A lysine stands out as the only charged residue in a mostly helical patch on profilin-1B, an actin-binding protein from Acanthamoeba castellanii. This profilin is the target, and the binder is a 115-residue nanobody.

Target sequence: SWQTYVDTNLVGTGAVTQAAILGLDGNTWATSAGFAVTPAQGTTLAGAFNNADAIRAGGFDLAGVHYVTLRADDRSIYGKKGAAGVITVKTSKAILVGVYNEKIQPGTAANVVEKLADYLIGQGF

Starting binder: QLQLVESGGGLVQAGGSMRLSCAASRNSDFLYMGWHRQAPGKQRELVAKIFIGTPMYADSVKGRFTISRDNTKNTVYLQMNSLKVEDTAVYYCAAFDLSDFKWYWGQGTQVTVSS

Computed backbone of the complex, before any changes:
């Protein structure tokens, strides 16, 4: 299930501290405990994969945290807040979201979220 | 399909030492390789893991147990020193393989610490 990917295969590995899977419409399919991406935040994020000008200029908010955009293209949007940050990756049908804190290397979080995206794309998602 | 096989368990007196081995059937892109244990009537708990090359330990085993990995043999080891009766459990090897995004578990090996 989508909740298993969030809880067991993302958060449960220790590569991210919080995670969610959103539809391309920005609605939440699954999320980890206490991590609540609002519909407005999800819609903004989904649109940014098509045009990232606004988030490159002003950053973006997820679940009450404001991120400075580090990278944004049609597949991947990464944000930073101090030593913490967020990895978001778009597949054919979904948006994967993984949050890391200062105890996790940003490259570790990015690698895991990008690998899940690759796997899901290979499964038709 | 990846298989994990544990060995090295058995009976040991309190204060003694024991080394567990877990051999993976192939090398792969492992995010996680580690050991969990389950005592009778209790939930399975993490003992030690190597997460992206960094060893991490449960508080109950810090300073007594050491985890290491030999990539040339696709094997992870758990060296257990100063064993206590409460360390008695079935010890399971676990790995998370990034190549297929799956958890894999061994069959378990019994460790019994007698007083």
């Amino acid at each position: 299930s989508w909740q298993t990917y969030v809880d067991t295969n993302l958060v449960g590995t220790g590569a991210v501290t919080q995670a969610a899977i959103l539809g391309l419409d920005g609605n939440t399919w699954a999320t980890s405990a206490g991590f609540a991406v609002t519909p407005a935040q999800g819609t903004t994020l989904a649109g940014a994969f098509n045009n990232a000008d606004a988030i490159r200029a002003g950053g973006f908010d997820l679940a009450g945290v404001h991120y400075v955009t580090l990278r944004a293209d049609d597949r991947s949007i990464y944000g930073k807040k101090g030593a913490a940050g967020v990895i978001t990756v778009k597949t054919s049908k979904a948006i994967l979201v993984g949050v890391y804190n200062e105890k996790i290397q940003p490259g570790t979080a990015a690698n895991v979220v990008e690998k899940l995206a690759d796997y899901l794309i290979g499964q038709g998602f | 399909q990846l298989q994990l096989v544990e060995s090295g368990g058995g009976l040991v007196q309190a204060g003694g030492s024991m080394r567990l081995s877990c051999a993976a059937s192939r090398n792969s892109d492992f995010l996680y390789m580690g050991w969990h244990r389950q005592a009778p009537g209790k939930q399975r708990e993490l003992v030690a893991k190597i997460f992206i090359g960094t060893p991490m330990y449960a508080d109950s085993v810090k300073g007594r147990f050491t985890i290491s990995r030999d990539n040339t043999k696709n094997t992870v080891y758990l060296q257990m020193n100063s064993l206590k009766v409460e360390d008695t459990a079935v010890y399971y090897c676990a790995a998370f393989d990034l190549s297929d995004f799956k958890w894999y578990w061994g069959q378990g090996t019994q460790v019994t610490v007698s007083s």

All structures and outcomes here are computed rather than measured in an experiment. Numbering runs sequentially along each chain and follows no antibody scheme. The starting binder, our first working design, has no reliable predicted placement on the target.

## Candidate 1: F51L+D97R

Swapping in F51L+D97R is predicted to leave the binder just as poor. Even with a smaller hydrophobe in CDR2 and a reversed charge in CDR3, it has no dependable pose.

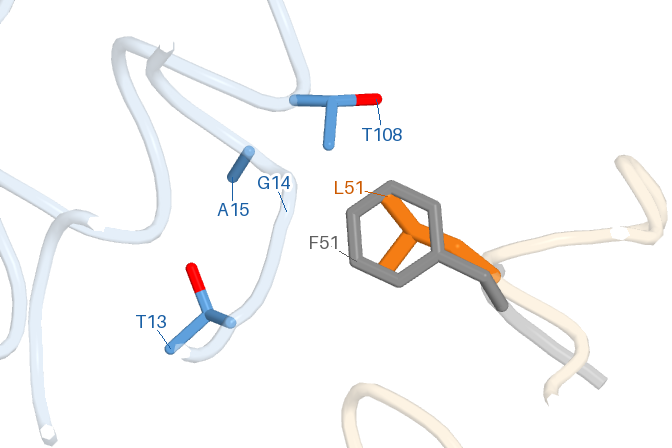
F51L near target T13, G14, A15 and T108, with the old side chain gray, the new one orange and target residues blue. Here and below, any dashes link polar atoms that lie close in one sampled model; the discussion ignores those that don't recur across predictions.

## Candidate 2: F51L

What F51L alone does is leave predicted binding as poor as it was. The binder still finds no settled position, so the working design stays unchanged.

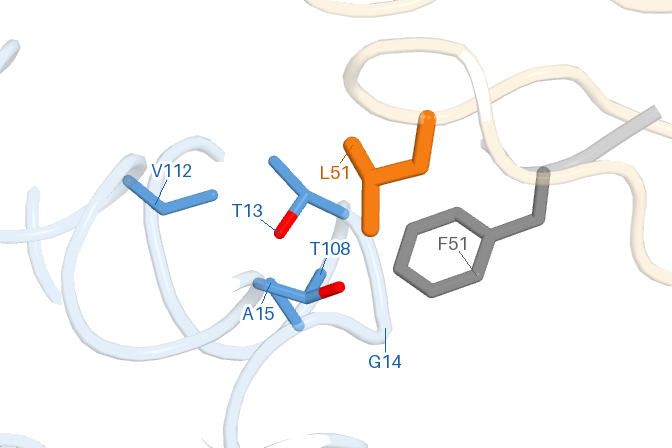
F51L near target T13, G14, A15, T108 and V112.

## Candidate 3: F51L+I52G

Predicted binding by the F51L+I52G variant far surpasses that of the working design. A pose emerges in which binder L51 rests against target G14, A15 and T108, while binder G52 grazes T108. Since F51L alone did not help, I52G makes the difference here, perhaps by removing a branched side chain that keeps CDR2 from seating. Both edits carry forward.

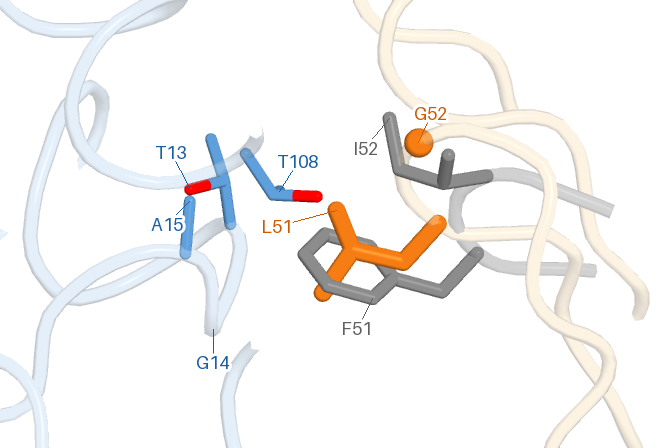
F51L+I52G near target T13, G14, A15 and T108.

## Candidate 4: S99D

Our model estimates that S99D hardly changes binding. In CDR3, the serine brushes target Y119, and the aspartate also reaches target K115 but forms no salt bridge. Binder Y32 gains packing against target T13. The edit is not kept.

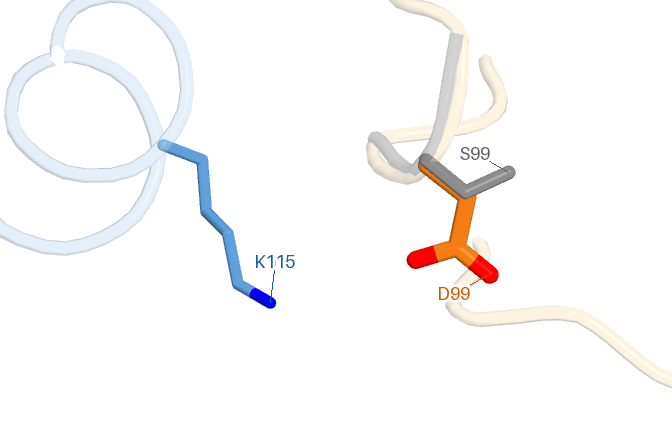
S99D near target K115.

## Candidate 5: L31N+S99D

With L31N+S99D, the modelled complex seems more loosely bound. In CDR1, binder L31 packs against target T13 and V112, whereas asparagine only skims target N111 and V112. S99D behaves as it did alone, so the lost hydrophobic packing is the likely cause.

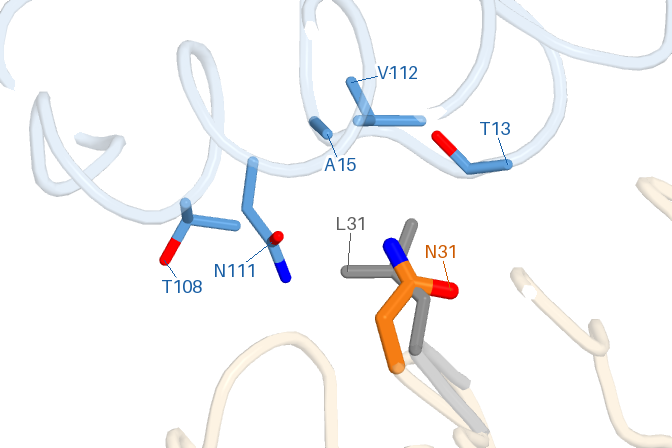
L31N near target T13, N111 and V112.

## Candidate 6: L51T+W103D

Swapping in L51T+W103D is predicted to make a far weaker binder. Binder L51 loses its packing, and binder W103 gives up contact with target T13 and a hydrogen bond to the target T8 backbone. The nanobody adopts another pose, with its T51 against target R75 and its D103 salt-bridged to target R71. Neither edit can be blamed alone.

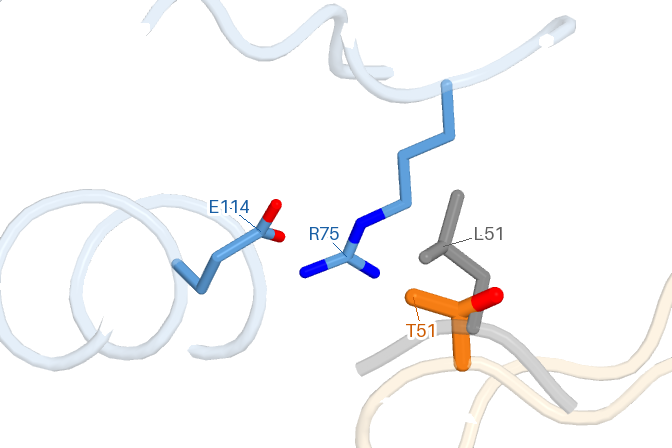
L51T near target R75 and E114, with the old binder laid onto the new pose.

## Candidate 7: F96Q+F101V

What F96Q+F101V does is sharply reduce predicted binding. In the working design, F96 covers target N9 and T13, while F101 lies among target Y5, N9, V112, K115, L116 and Y119. Without both CDR3 rings no reliable pose remains, suggesting that one or both anchor the interface.

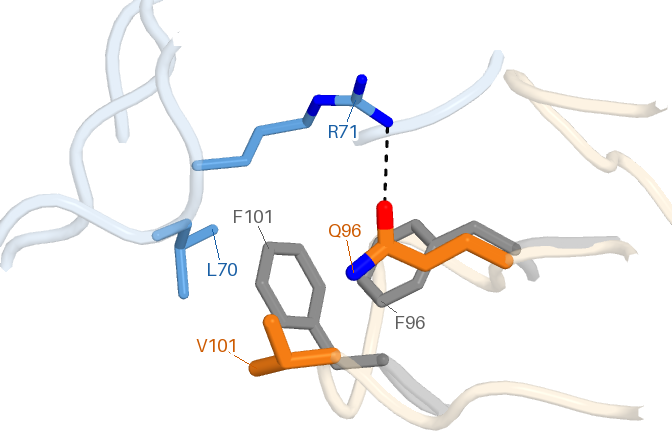
F96Q+F101V near target L70 and R71, with the old binder laid onto the new pose.

## Candidate 8: L31Q+L51Q

Computed binding by the L31Q+L51Q variant trails that of the working design. The leucine contacts disappear and the pose changes: binder Q31 hydrogen-bonds to target R71 and E114, and binder Q51 to target D73 and R75. These polar contacts apparently do not repay the lost packing.

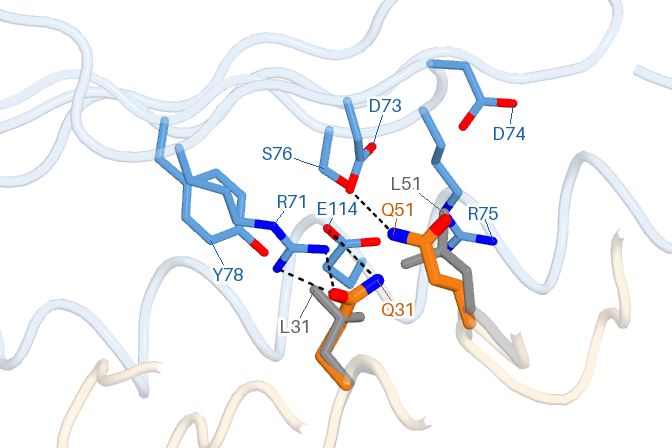
L31Q+L51Q near target R71, D73, R75 and E114, with the old binder laid onto the new pose.

## Candidate 9: G52N+F101Q

Our model estimates that G52N+F101Q leaves binding about the same. Binder N52 adds hydrogen bonds to target T108 and N111. Binder Q101 hydrogen-bonds to target N9 but retains packing only with target L116 and Y119. Binder D29 also loses its salt bridge to target K115, and binder L98 its contact with target V112. A gain at 52 may offset a loss at 101. Neither edit is kept.

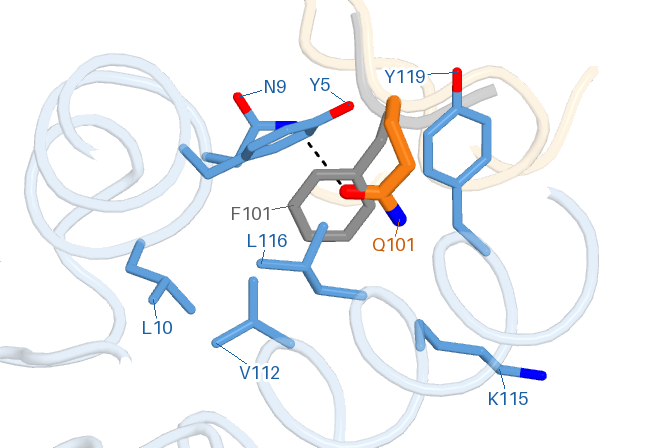
F101Q near target Y5, N9, V112, K115, L116 and Y119.

## Candidate 10: Y32E+G52Q

With Y32E+G52Q, the modelled complex seems far more loosely bound. Binder Y32 and G52 make only light contact with target T13 and T108 respectively, yet the variant has no trustworthy pose. Those contacts do not explain so large a loss.

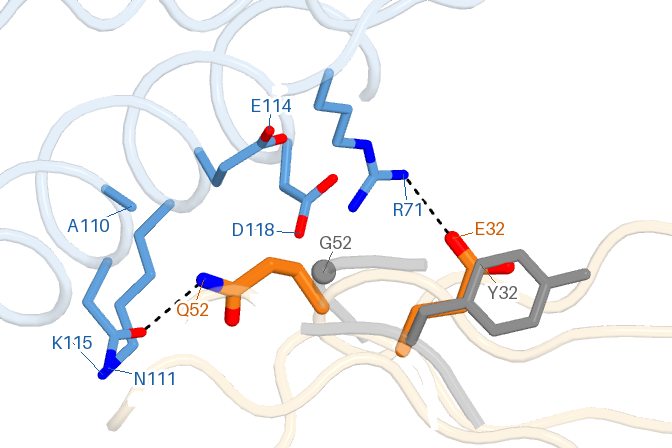
Y32E+G52Q near target R71, N111, E114 and K115, with the old binder laid onto the new pose.

## Candidate 11: Y32N+L51Q

Swapping in Y32N+L51Q is expected to leave a much weaker binder, with no settled pose. Amides replace the ring beside target T13 and the leucine against target G14, A15 and T108. They may be too polar for this surface, though their effects are not separated here.

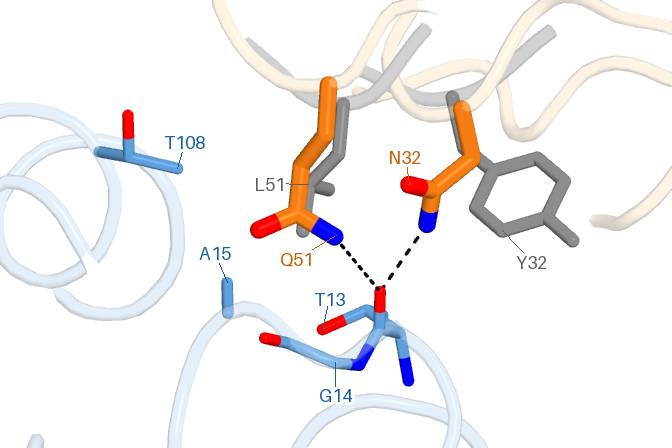
Y32N+L51Q near target T13, G14, A15 and T108.

## Candidate 12: M56S+S99D

What M56S+S99D does is boost predicted binding slightly. Binder M56 grazes target K103, while serine makes no lasting contact. Binder D99 again adds a faint contact with target K115. S99D alone was neutral, so M56S or the pairing may be responsible, but the contacts give no clear reason. Both edits carry forward.

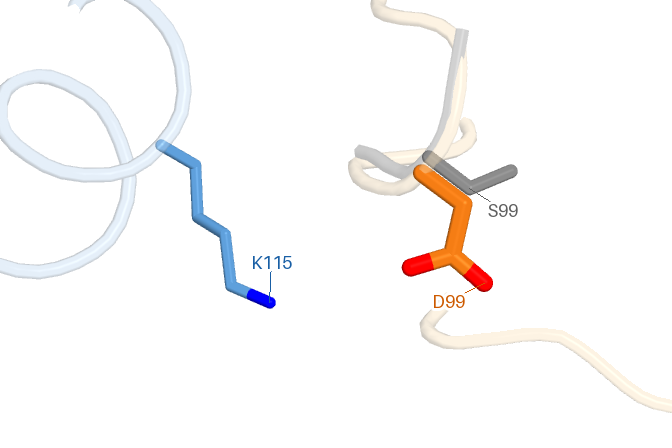
S99D near target K115.

## Candidate 13: G52I+T54I

Predicted binding by the G52I+T54I variant falls far behind that of the working design. Binder I52 presses on target T108, and position 54 loses its light contact with target Q105. Binder W103 gains packing on target T8, but binder D29, L31 and L51 lose target K115, V112 and A15 respectively. Isoleucine at 52 may again hinder seating, though T54I could contribute.

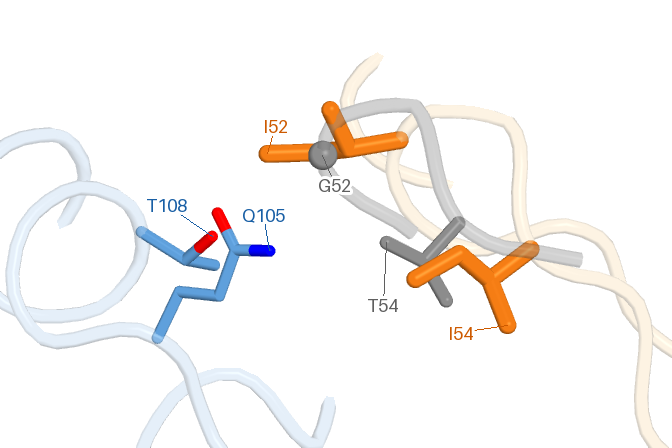
G52I+T54I near target Q105 and T108.

## Candidate 14: L98F

Our model estimates that L98F greatly diminishes binding. The ring keeps the leucine's contacts with target V112 and K115 and adds N111, but binder F101 loses target Y5 and V112. The larger side chain probably crowds its CDR3 neighbour out of position.

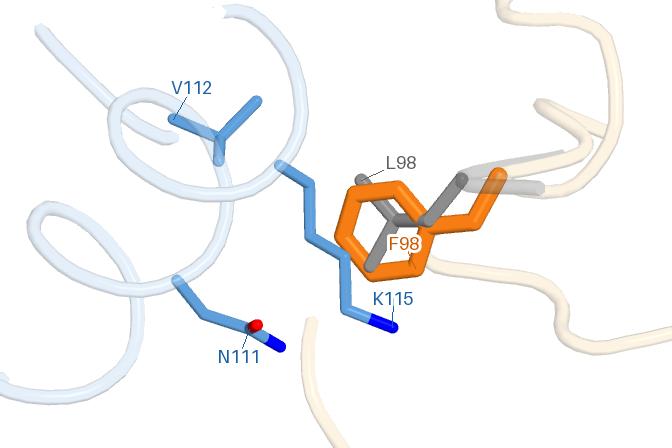
L98F near target N111, V112 and K115.

## Candidate 15: G52Q

With G52Q, the modelled complex seems more tightly bound. Where glycine only brushes target Q105 and T108, glutamine packs against T108 and N111 and hydrogen-bonds to N111. Binder F101 also gains target L10. Unlike isoleucine, glutamine is polar and unbranched near the backbone, which may let it fit. The edit carries forward, and it casts suspicion on Y32E in candidate 10, although the background there differs.

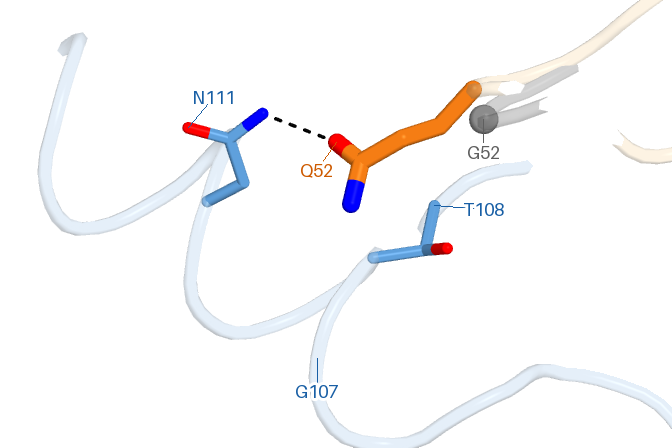
G52Q near target G107, T108 and N111.

## Candidate 16: L51Q

Swapping in L51Q is predicted to weaken the binder greatly. Packing against target G14, A15 and T108 gives way to a hydrogen bond with the target T13 backbone. Binder Q52 loses its packing on target T108 and N111, as does binder L98 on target V112. The leucine appears to steady the wider interface, and it stays.

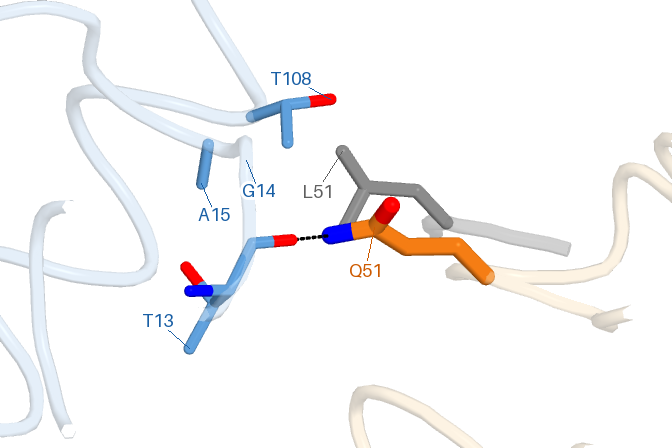
L51Q near target T13, G14, A15 and T108.

## The resulting design

The best design is candidate 15, which carries F51L+I52Q+M56S+S99D relative to the start. It is predicted to bind far better, through a confidently modelled interface.

Final binder: QLQLVESGGGLVQAGGSMRLSCAASRNSDFLYMGWHRQAPGKQRELVAKILQGTPSYADSVKGRFTISRDNTKNTVYLQMNSLKVEDTAVYYCAAFDLDDFKWYWGQGTQVTVSS

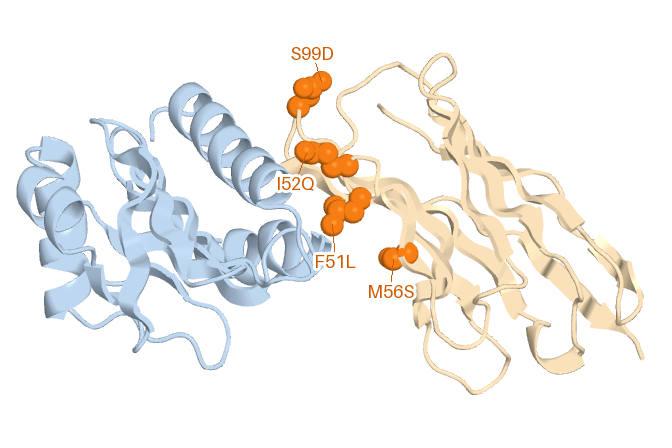
The whole final complex, with the target pale blue, the binder pale orange and side chains that differ from the start as orange spheres.

The predictions favor a hydrophobic core with polar contacts around it. Binder F101 spans the target helices bearing Y5 and Y119, while binder L31, Y32, F96 and W103 gather around target T13. Leucine suits binder position 51, against the target G14–A15 loop, and positions 31 and 98, against target V112. Among the polar contacts, binder D29 pairs with target K115, binder W103 bonds to the target T8 backbone, and binder position 52 does best with a flexible amide reaching target N111. Binder positions 56 and 99 seem to matter little.

The predictions argue against polar replacements for binder L31 or L51, isoleucine at 52 and a bulky ring at 98. They also favor keeping the aromatics at binder positions 32, 96, 101 and 103, although these were only changed alongside other edits. On this target, a new hydrogen bond is expected to help when the surrounding packing survives.